# Reading a nanobody interface, one substitution at a time

A histidine stands out on a helix of the target, a stress-response A/B barrel domain-containing protein from Sordariomycetes. It offers a hydrogen-bonding ring between two leucines, and just beyond the helix runs a strand carrying both acidic and nonpolar side chains. We follow a series of nanobody variants against this site. Every structure and every verdict on binding here comes from prediction, and none from measurement.

Target sequence: MPIFHAVLFKLKSGVSEAQLAELRAAGEGMLGAIPGLQSFHMGPPVPSTAHRAQGFNMAIMTIIDTEENLLAYAGHPAHLKVHNLRLPLCDETVVYDLEI

Starting nanobody sequence: ELQLVESGGGLVQAGGSLTVSCAASGSSITNADMGWSRQAPGKERELVAEILISGEAIYADTVKGRFTISRDNAKNTLYLQMNSLKPEDTAMYYCAAEDLQPGTIITKNYWGQGTQVTVSG

In silico complex, binder last:
């Protein structure tokens, strides 16, 4: 069963466009490198419903084909690069994984 | 609120060993993924090692086989044992926590002030 892996985060004030571009490029680089990773998306909440986001202002969303591959994804070098770039940029994170 | 204080940094000769510690207070680290990052002058901060709530440890390629991360939840303390130190390991070392907030699915990020490690060649 594919897993929708959603990561919502609150970016610190002062995070630059260049820092976000670097993070996005690293995340896009995971496609084709990490077994079972089917998609990668990064972006802010849609403006019309952003008031419901509780201050979360950026998200990374991926689809991974199996739970086994989701566990392997966490430790994969390409994902660790993304983690390294994201961690200093954000104050709070929510992770929500669901089967689709 | 979780607070983190690093200690144990200092000057060490290349090839030497050093242990840095991170004392946590304000709440338990039991529900936190803990890690060490470092920042050399003029460089971006980089993850060195992380130890998950499960006990699984993850290392940057540059330190694998030389550094060991560990945690003692009873003492509320995180450790980094650094062996075979090189001049390029010279940096400010920061303790970090991704702390799961009680009764929620929200994780808050906390950082210490850092401890300086200087490796002379």
């Amino acid at each position: 069963m594919p897993i929708f892996h959603a990561v919502l985060f609150k970016l610190k004030s002062g995070v630059s466009e260049a820092q976000l571009a670097e993070l996005r490029a690293a995340g896009e680089g995971m496609l084709g490198a990490i077994p079972g990773l089917q998609s990668f998306h990064m972006g802010p909440p849609v403006p019309s419903t952003a008031h419901r986001a509780q201050g979360f202002n950026m998200a990374i969303m991926t689809i991974i084909d199996t739970e086994e591959n989701l566990l392997a994804y966490a430790g994969h070098p390409a994902h660790l690069k993304v983690h390294n770039l994201r961690l200093p940029l954000c104050d709070e994170t929510v992770v929500y994984d669901l089967e689709i | 609120e979780l607070q983190l204080v690093e200690s144990g940094g200092g000057l060490v000769q290349a090839g030497g060993s050093l242990t840095v510690s991170c004392a946590a207070s304000g709440s338990s680290i039991t529900n936190a993924d803990m890690g060490w990052s470092r920042q050399a002058p003029g460089k971006e901060r980089e993850l060195v090692a992380e130890i998950l709530i499960s006990g699984e440890a993850i290392y940057a390629d540059t330190v694998k086989g030389r550094f060991t991360i560990s945690r003692d939840n009873a003492k509320n303390t995180l450790y980094l044992q650094m062996n075979s130190l090189k001049p390029e390991d010279t940096a400010m070392y920061y303790c970090a926590a991704e702390d799961l907030q009680p009764g929620t699915i929200i994780t808050k990020n906390y950082w210490g002030q850092g401890t300086q490690v200087t490796v002379s060649g």

Residues are numbered sequentially along each chain, without an antibody numbering scheme. In the starting model, the histidine, target H83, forms hydrogen bonds with binder E50 and E98, which belong to the binding loops CDR2 and CDR3. Further along CDR3, binder residues 105 to 109 lie against the target strand from D91 to V94. The binder's framework also takes part, with L47 against target N84 and W111 against target L87.

Each step makes a substitution in the template, meaning the best design so far, and is judged against it.

## Step 1: I58V

Should the binder carry I58V, its predicted affinity for the target holds about steady. In the template, this CDR2 isoleucine rests against target L80. Valine keeps the branched, nonpolar character with one carbon fewer, which may be enough, although the variant's pose is too uncertain to tell. The template keeps I58.

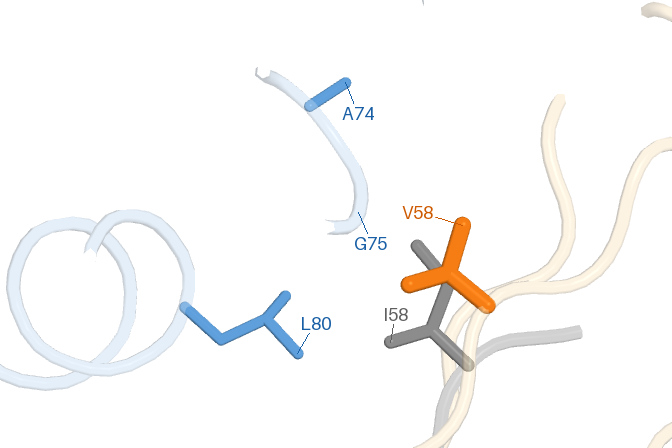
The I58V substitution, with the old side chain in gray, the new one in orange, and target A74, G75 and L80 in blue. In every panel, a dashed line is a polar contact in that particular model; the text follows the consensus of the predictions, so the two can differ.

## Step 2: I106F

Predicted affinity for the I106F variant goes down. Binder I106, in CDR3, lies against E92 and V94 of the target strand. Phenylalanine is also nonpolar, but its rigid ring may fit poorly in the same space. No reliable pose is available to check that idea, and I106 stays.

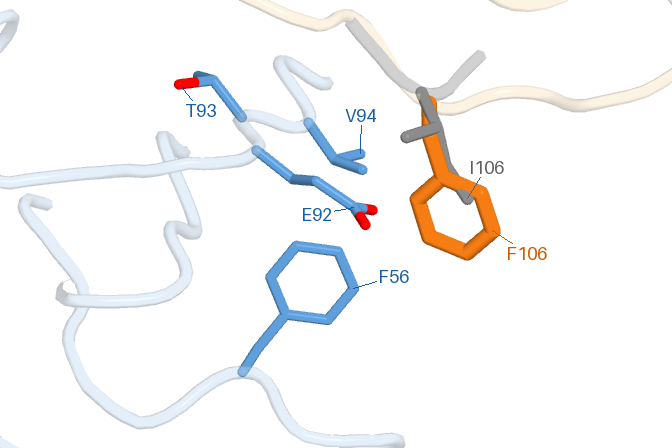
I106F beside target F56, E92, T93 and V94.

## Step 3: T107D

For the T107D variant, modelled binding to the target deteriorates. Binder T107 pairs its backbone with that of target T93, as neighboring strands do in a sheet. The variant cannot be placed with confidence, but aspartate plausibly suffers from bringing negative charge toward a strand that already bears D91 and E92. The template is unchanged.

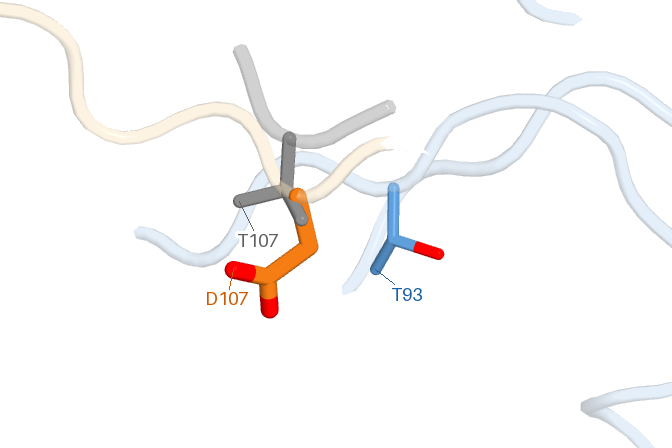
T107D beside target T93.

## Step 4: E56R

Should the binder carry E56R, its affinity is expected to rise. The glutamate at this CDR2 position has no consistent partner, whereas arginine donates a hydrogen bond to the backbone of target L71. Its long side chain ends in a group well suited to carbonyl oxygens, which probably explains the gain. Elsewhere, the side chain of binder T107 picks up a hydrogen bond to the target's T93 backbone. E56R joins the template.

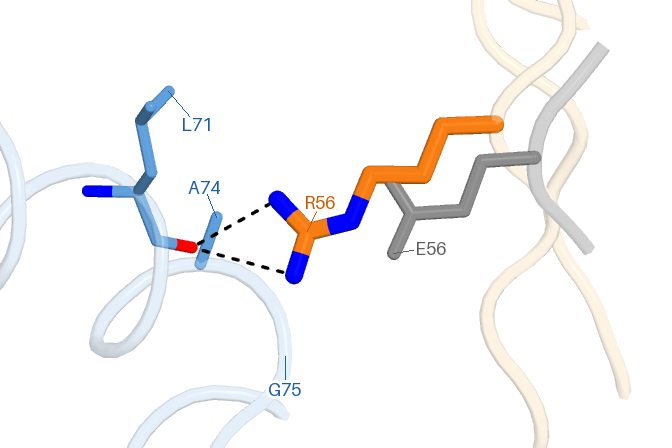
E56R with target L71, A74 and G75.

## Step 5: I105W

Predicted affinity for the I105W variant drops sharply. In the current template, I105 of CDR3 nestles against target V94 and Y96. Tryptophan offers more nonpolar surface, but surface helps only if it fits. A shape mismatch is a reasonable guess, since no dependable pose emerges. The template keeps I105.

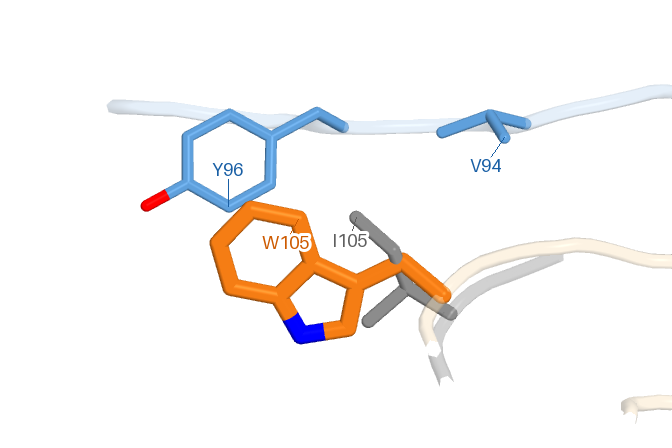
I105W with target V94 and Y96.

## Step 6: Y59F

For the Y59F variant, computed binding persists essentially unchanged. Binder Y59, in CDR2, only grazes target L80, and phenylalanine does the same. The two side chains differ by a hydroxyl group, which appears to contribute little at this edge of the interface. The template retains Y59.

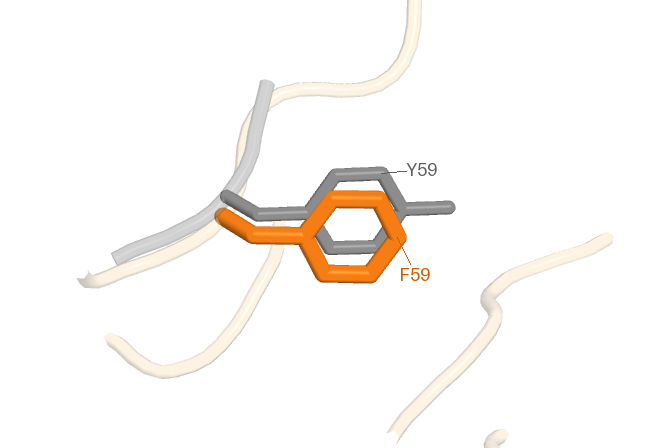
Y59F, with no target residue near enough to be drawn.

## Step 7: I105T

Should the binder carry I105T, its predicted affinity falls steeply. Threonine branches close to the backbone as isoleucine does, but it is smaller and polar, so it is probably a poor partner for target V94 and Y96. Its own contacts cannot be read reliably. Taken with I105W, this suggests that neither branching nor nonpolar bulk is sufficient alone. I105 stays.

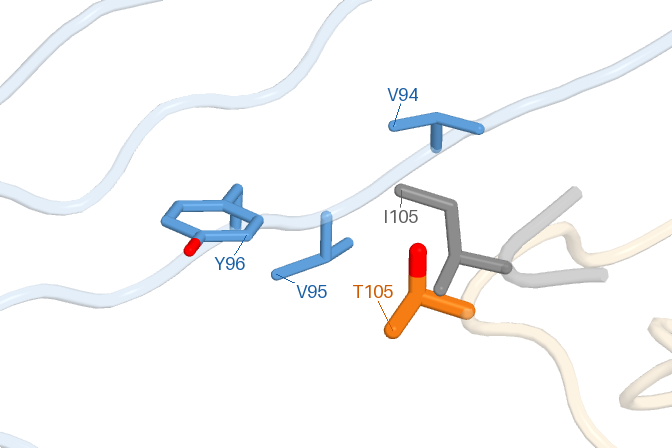
I105T near target V94, V95 and Y96.

## Step 8: D99H

Predicted affinity for the D99H variant goes up. Neither aspartate nor histidine at this CDR3 position keeps a steady contact with the target, so the contacts do not explain the result. Removing a negative charge might ease the approach to an acidic strand or alter the loop's preferred shape, but both ideas are conjecture. D99H is carried forward alongside E56R.

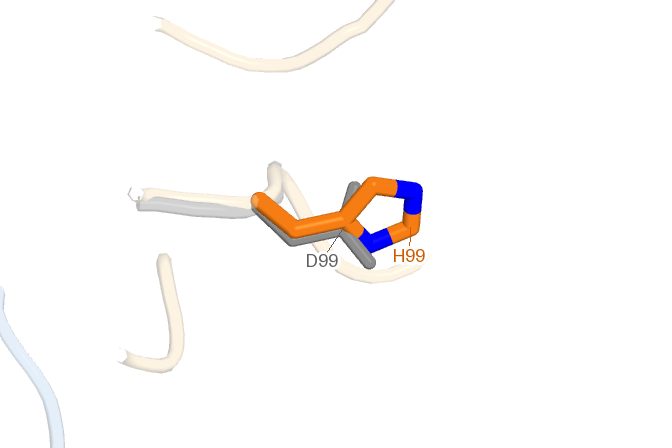
D99H, with no target residue close enough to appear.

## Step 9: I105Y

For the I105Y variant, modelled binding deteriorates badly. Isoleucine sits against target V94 in this template, while tyrosine merely brushes T93 and V94. Binder T107 also loses its side-chain hydrogen bond to the target's T93 backbone. With two aromatic residues and a small polar one all faring poorly, position 105 seems to need a compact, nonpolar shape. The template keeps I105.

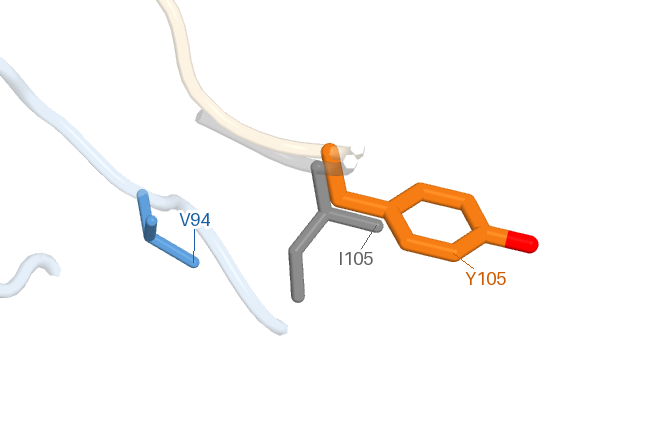
I105Y beside target V94.

## Step 10: E50N

Should the binder carry E50N, its affinity is predicted to fall. Binder E50 both lies against target H83 and forms a hydrogen bond with it. Asparagine, shorter and uncharged, hardly reaches the ring, and binder L47 loses its own contact with that histidine. A polar group apparently needs glutamate's reach, its charge, or both to be useful here. E50 stays.

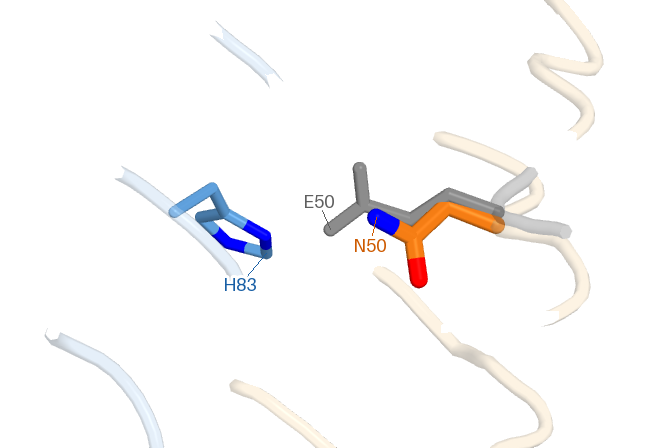
E50N beside target H83.

## Step 11: I58P

Predicted affinity for the I58P variant goes down a long way. The template's isoleucine leans on target G75 and L80, whereas proline makes no lasting contact. The hydrogen bond from the binder's T107 side chain to the target's T93 backbone disappears too. Proline restricts the backbone and lacks an amide hydrogen, so it may distort CDR2 as well as remove packing. The template is unchanged.

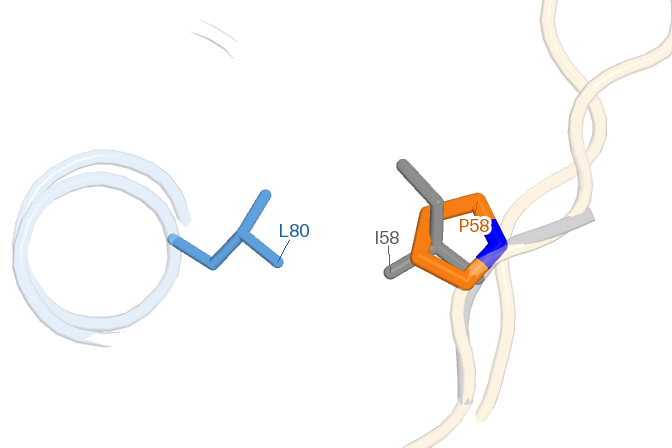
I58P near target L80, with the old binder laid onto the new pose.

## Step 12: I58F

For the I58F variant, binding is expected to remain much the same. Phenylalanine preserves the contacts with target G75 and L80 and extends to A74, a reminder that an added contact need not bring an advantage. Since valine is also tolerated and proline is not, this position seems to accept nonpolar residues of various sizes, provided they suit the backbone. The template retains I58.

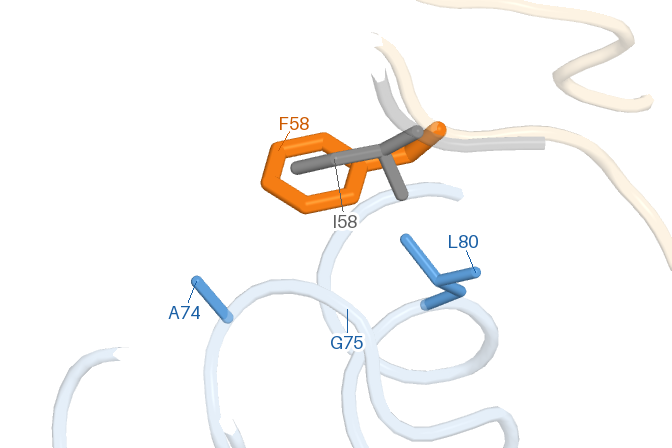
I58F with target A74, G75 and L80.

## Step 13: N109V

Should the binder carry N109V, its predicted affinity rises. In the template, this CDR3 asparagine forms hydrogen bonds to the backbone of target L87 and C90. Valine gives those up and settles against L87, while keeping both the packing and the backbone pairing with target D91. Elsewhere, binder E98 gains a salt bridge with target R86, and binder T107 loses its side-chain bond to the target's T93 backbone.

The nonpolar contact and salt bridge plausibly outweigh the losses. Polar groups must shed water to pair up, so an interface hydrogen bond is often worth less than it looks. N109V joins the template.

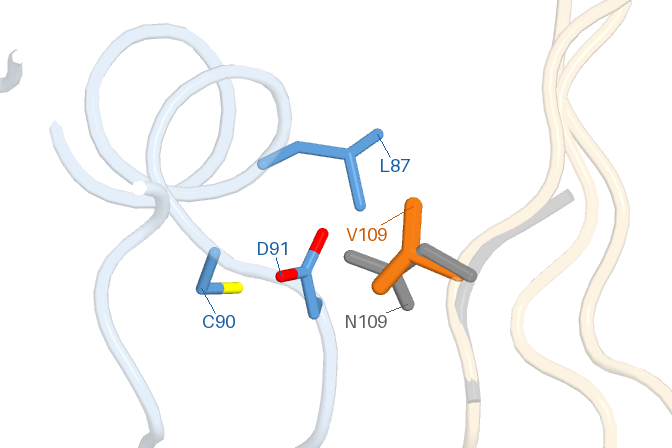
N109V with target L87, C90 and D91.

## Step 14: V109F

Predicted affinity for the V109F variant falls sharply. Valine fits against target L87 and D91 while its backbone bonds to that of D91. Such pairing holds the chains close together and may leave no room for an aromatic ring, though the variant yields no trustworthy pose to confirm it. V109 stays.

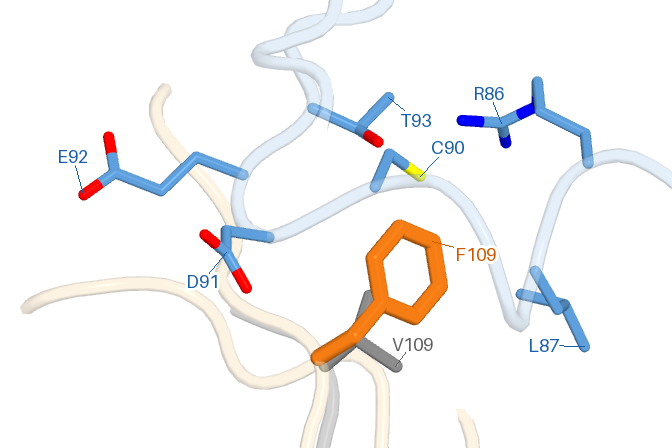
V109F with target R86, L87 and C90 through T93.

## Step 15: R56N

For the R56N variant, computed binding weakens greatly. Arginine's hydrogen bond to the backbone of target L71 is lost, and asparagine finds no regular partner. Asparagine can donate hydrogen bonds too, so the likely shortfall is in length, perhaps together with positive charge. The template keeps R56.

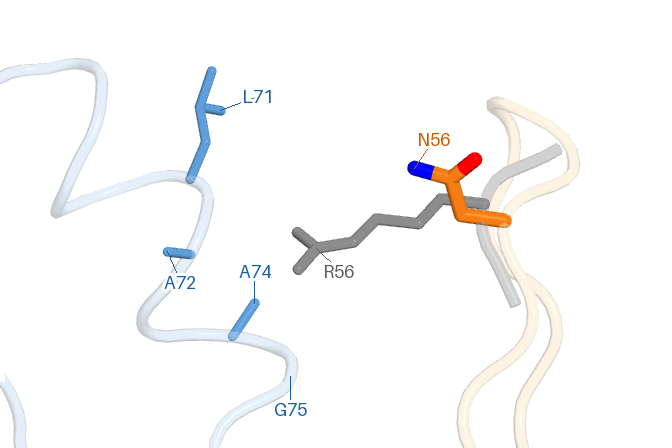
R56N with target L71, A72, A74 and G75.

## Step 16: R56G

Should the binder carry R56G, its affinity is expected to fall steeply. Glycine has no side chain to reach target L71, and binder E98 also loses its hydrogen bond to target H83. A change in CDR2 can thus be felt in CDR3. Of the residues tried at position 56, only arginine holds on to the target, and it remains in the template.

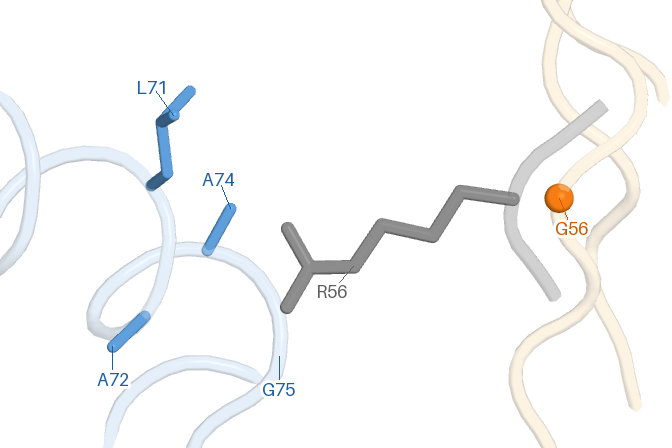
R56G with target L71, A72, A74 and G75.

## Step 17: T107N

Predicted affinity for the T107N variant goes up. In this template, threonine holds target T93 only through backbone pairing. Asparagine preserves that pairing and adds a side-chain hydrogen bond to T93, the likely source of the gain. Aspartate has nearly the same shape yet fares worse in step 3, albeit on an earlier template, which suggests that being neutral or able to donate a hydrogen bond matters. T107N is carried forward.

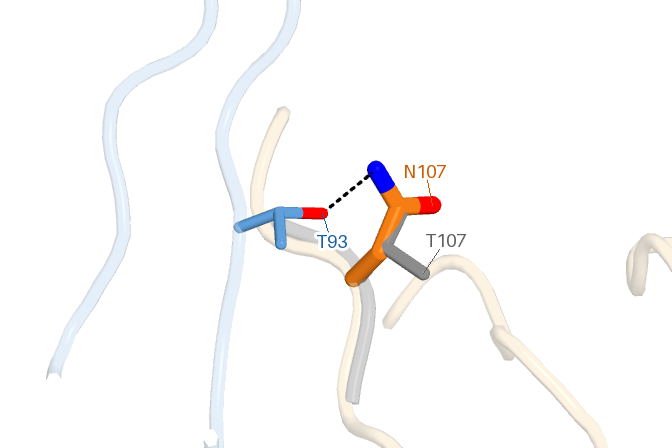
T107N beside target T93.

## Step 18: E98A

For the E98A variant, modelled binding deteriorates severely. Binder E98 forms a hydrogen bond with target H83, makes a salt bridge with R86 and lies against L87, and alanine's methyl group keeps none of this. Binder N107 also loses its side-chain bond to target T93, and binder V109 loses a contact with target C90. A new contact between binder I58 and target A74 does not compensate. E98 appears to help seat CDR3 as a whole, and it stays.

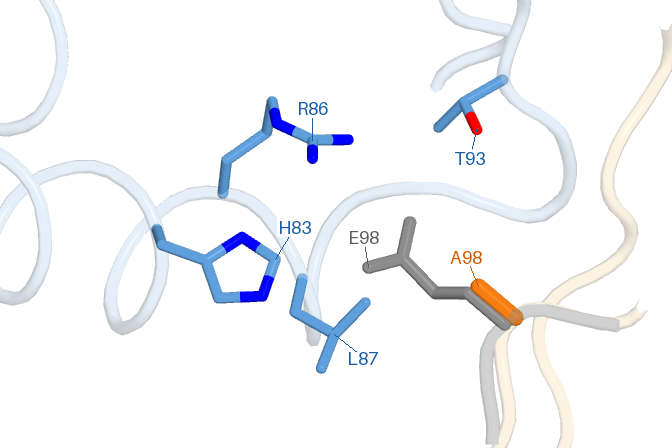
E98A with target H83, R86, L87 and T93.

## The resulting design

The best design in the series carries E56R, D99H, T107N and N109V. Its predicted binding is far better than that of the starting nanobody, and its interface is modelled with confidence.

Final nanobody sequence: ELQLVESGGGLVQAGGSLTVSCAASGSSITNADMGWSRQAPGKERELVAEILISGRAIYADTVKGRFTISRDNAKNTLYLQMNSLKPEDTAMYYCAAEHLQPGTIINKVYWGQGTQVTVSG

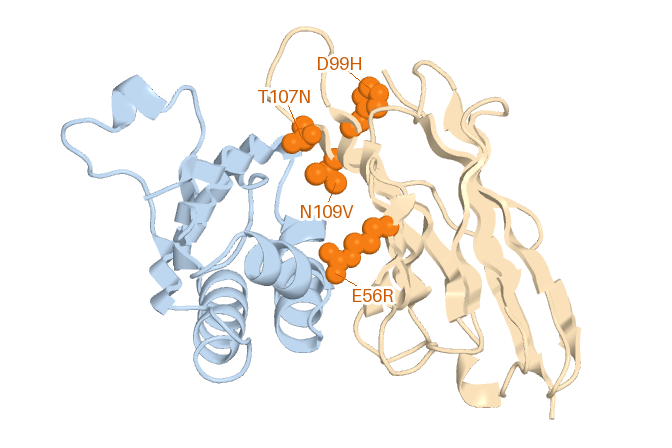
The whole final complex, with the target in pale blue, the binder in pale orange, and side chains that differ from the start as orange spheres.

## What this target wants from a binder

On the helical part of the site, the predictions favor long, charged side chains: glutamate at binder position 98 for target H83 and R86, glutamate at 50 for H83, and arginine at 56 for the L71 backbone. Binder position 58 accepts valine, isoleucine or phenylalanine, and 59 takes tyrosine or phenylalanine.

Along the target strand, they favor backbone pairing through binder positions 107 and 109, supported by side chains of modest size. That means isoleucine at 105 and 106, asparagine at 107 and valine at 109. Histidine is preferred to aspartate at binder position 99, for reasons the contacts leave open.

Other features of the final model are untested. Binder R45 and L47 bond through their backbones to target N84, binder K108 rests on target E92, and binder W111 covers target L87 and P88. Binder E44 sits near the like-charged target E22, a possible source of repulsion.

The predictions argue against aromatic rings at binder positions 105, 106 and 109, threonine at 105, aspartate at 107, proline at 58, and shorter replacements for E50, R56 or E98.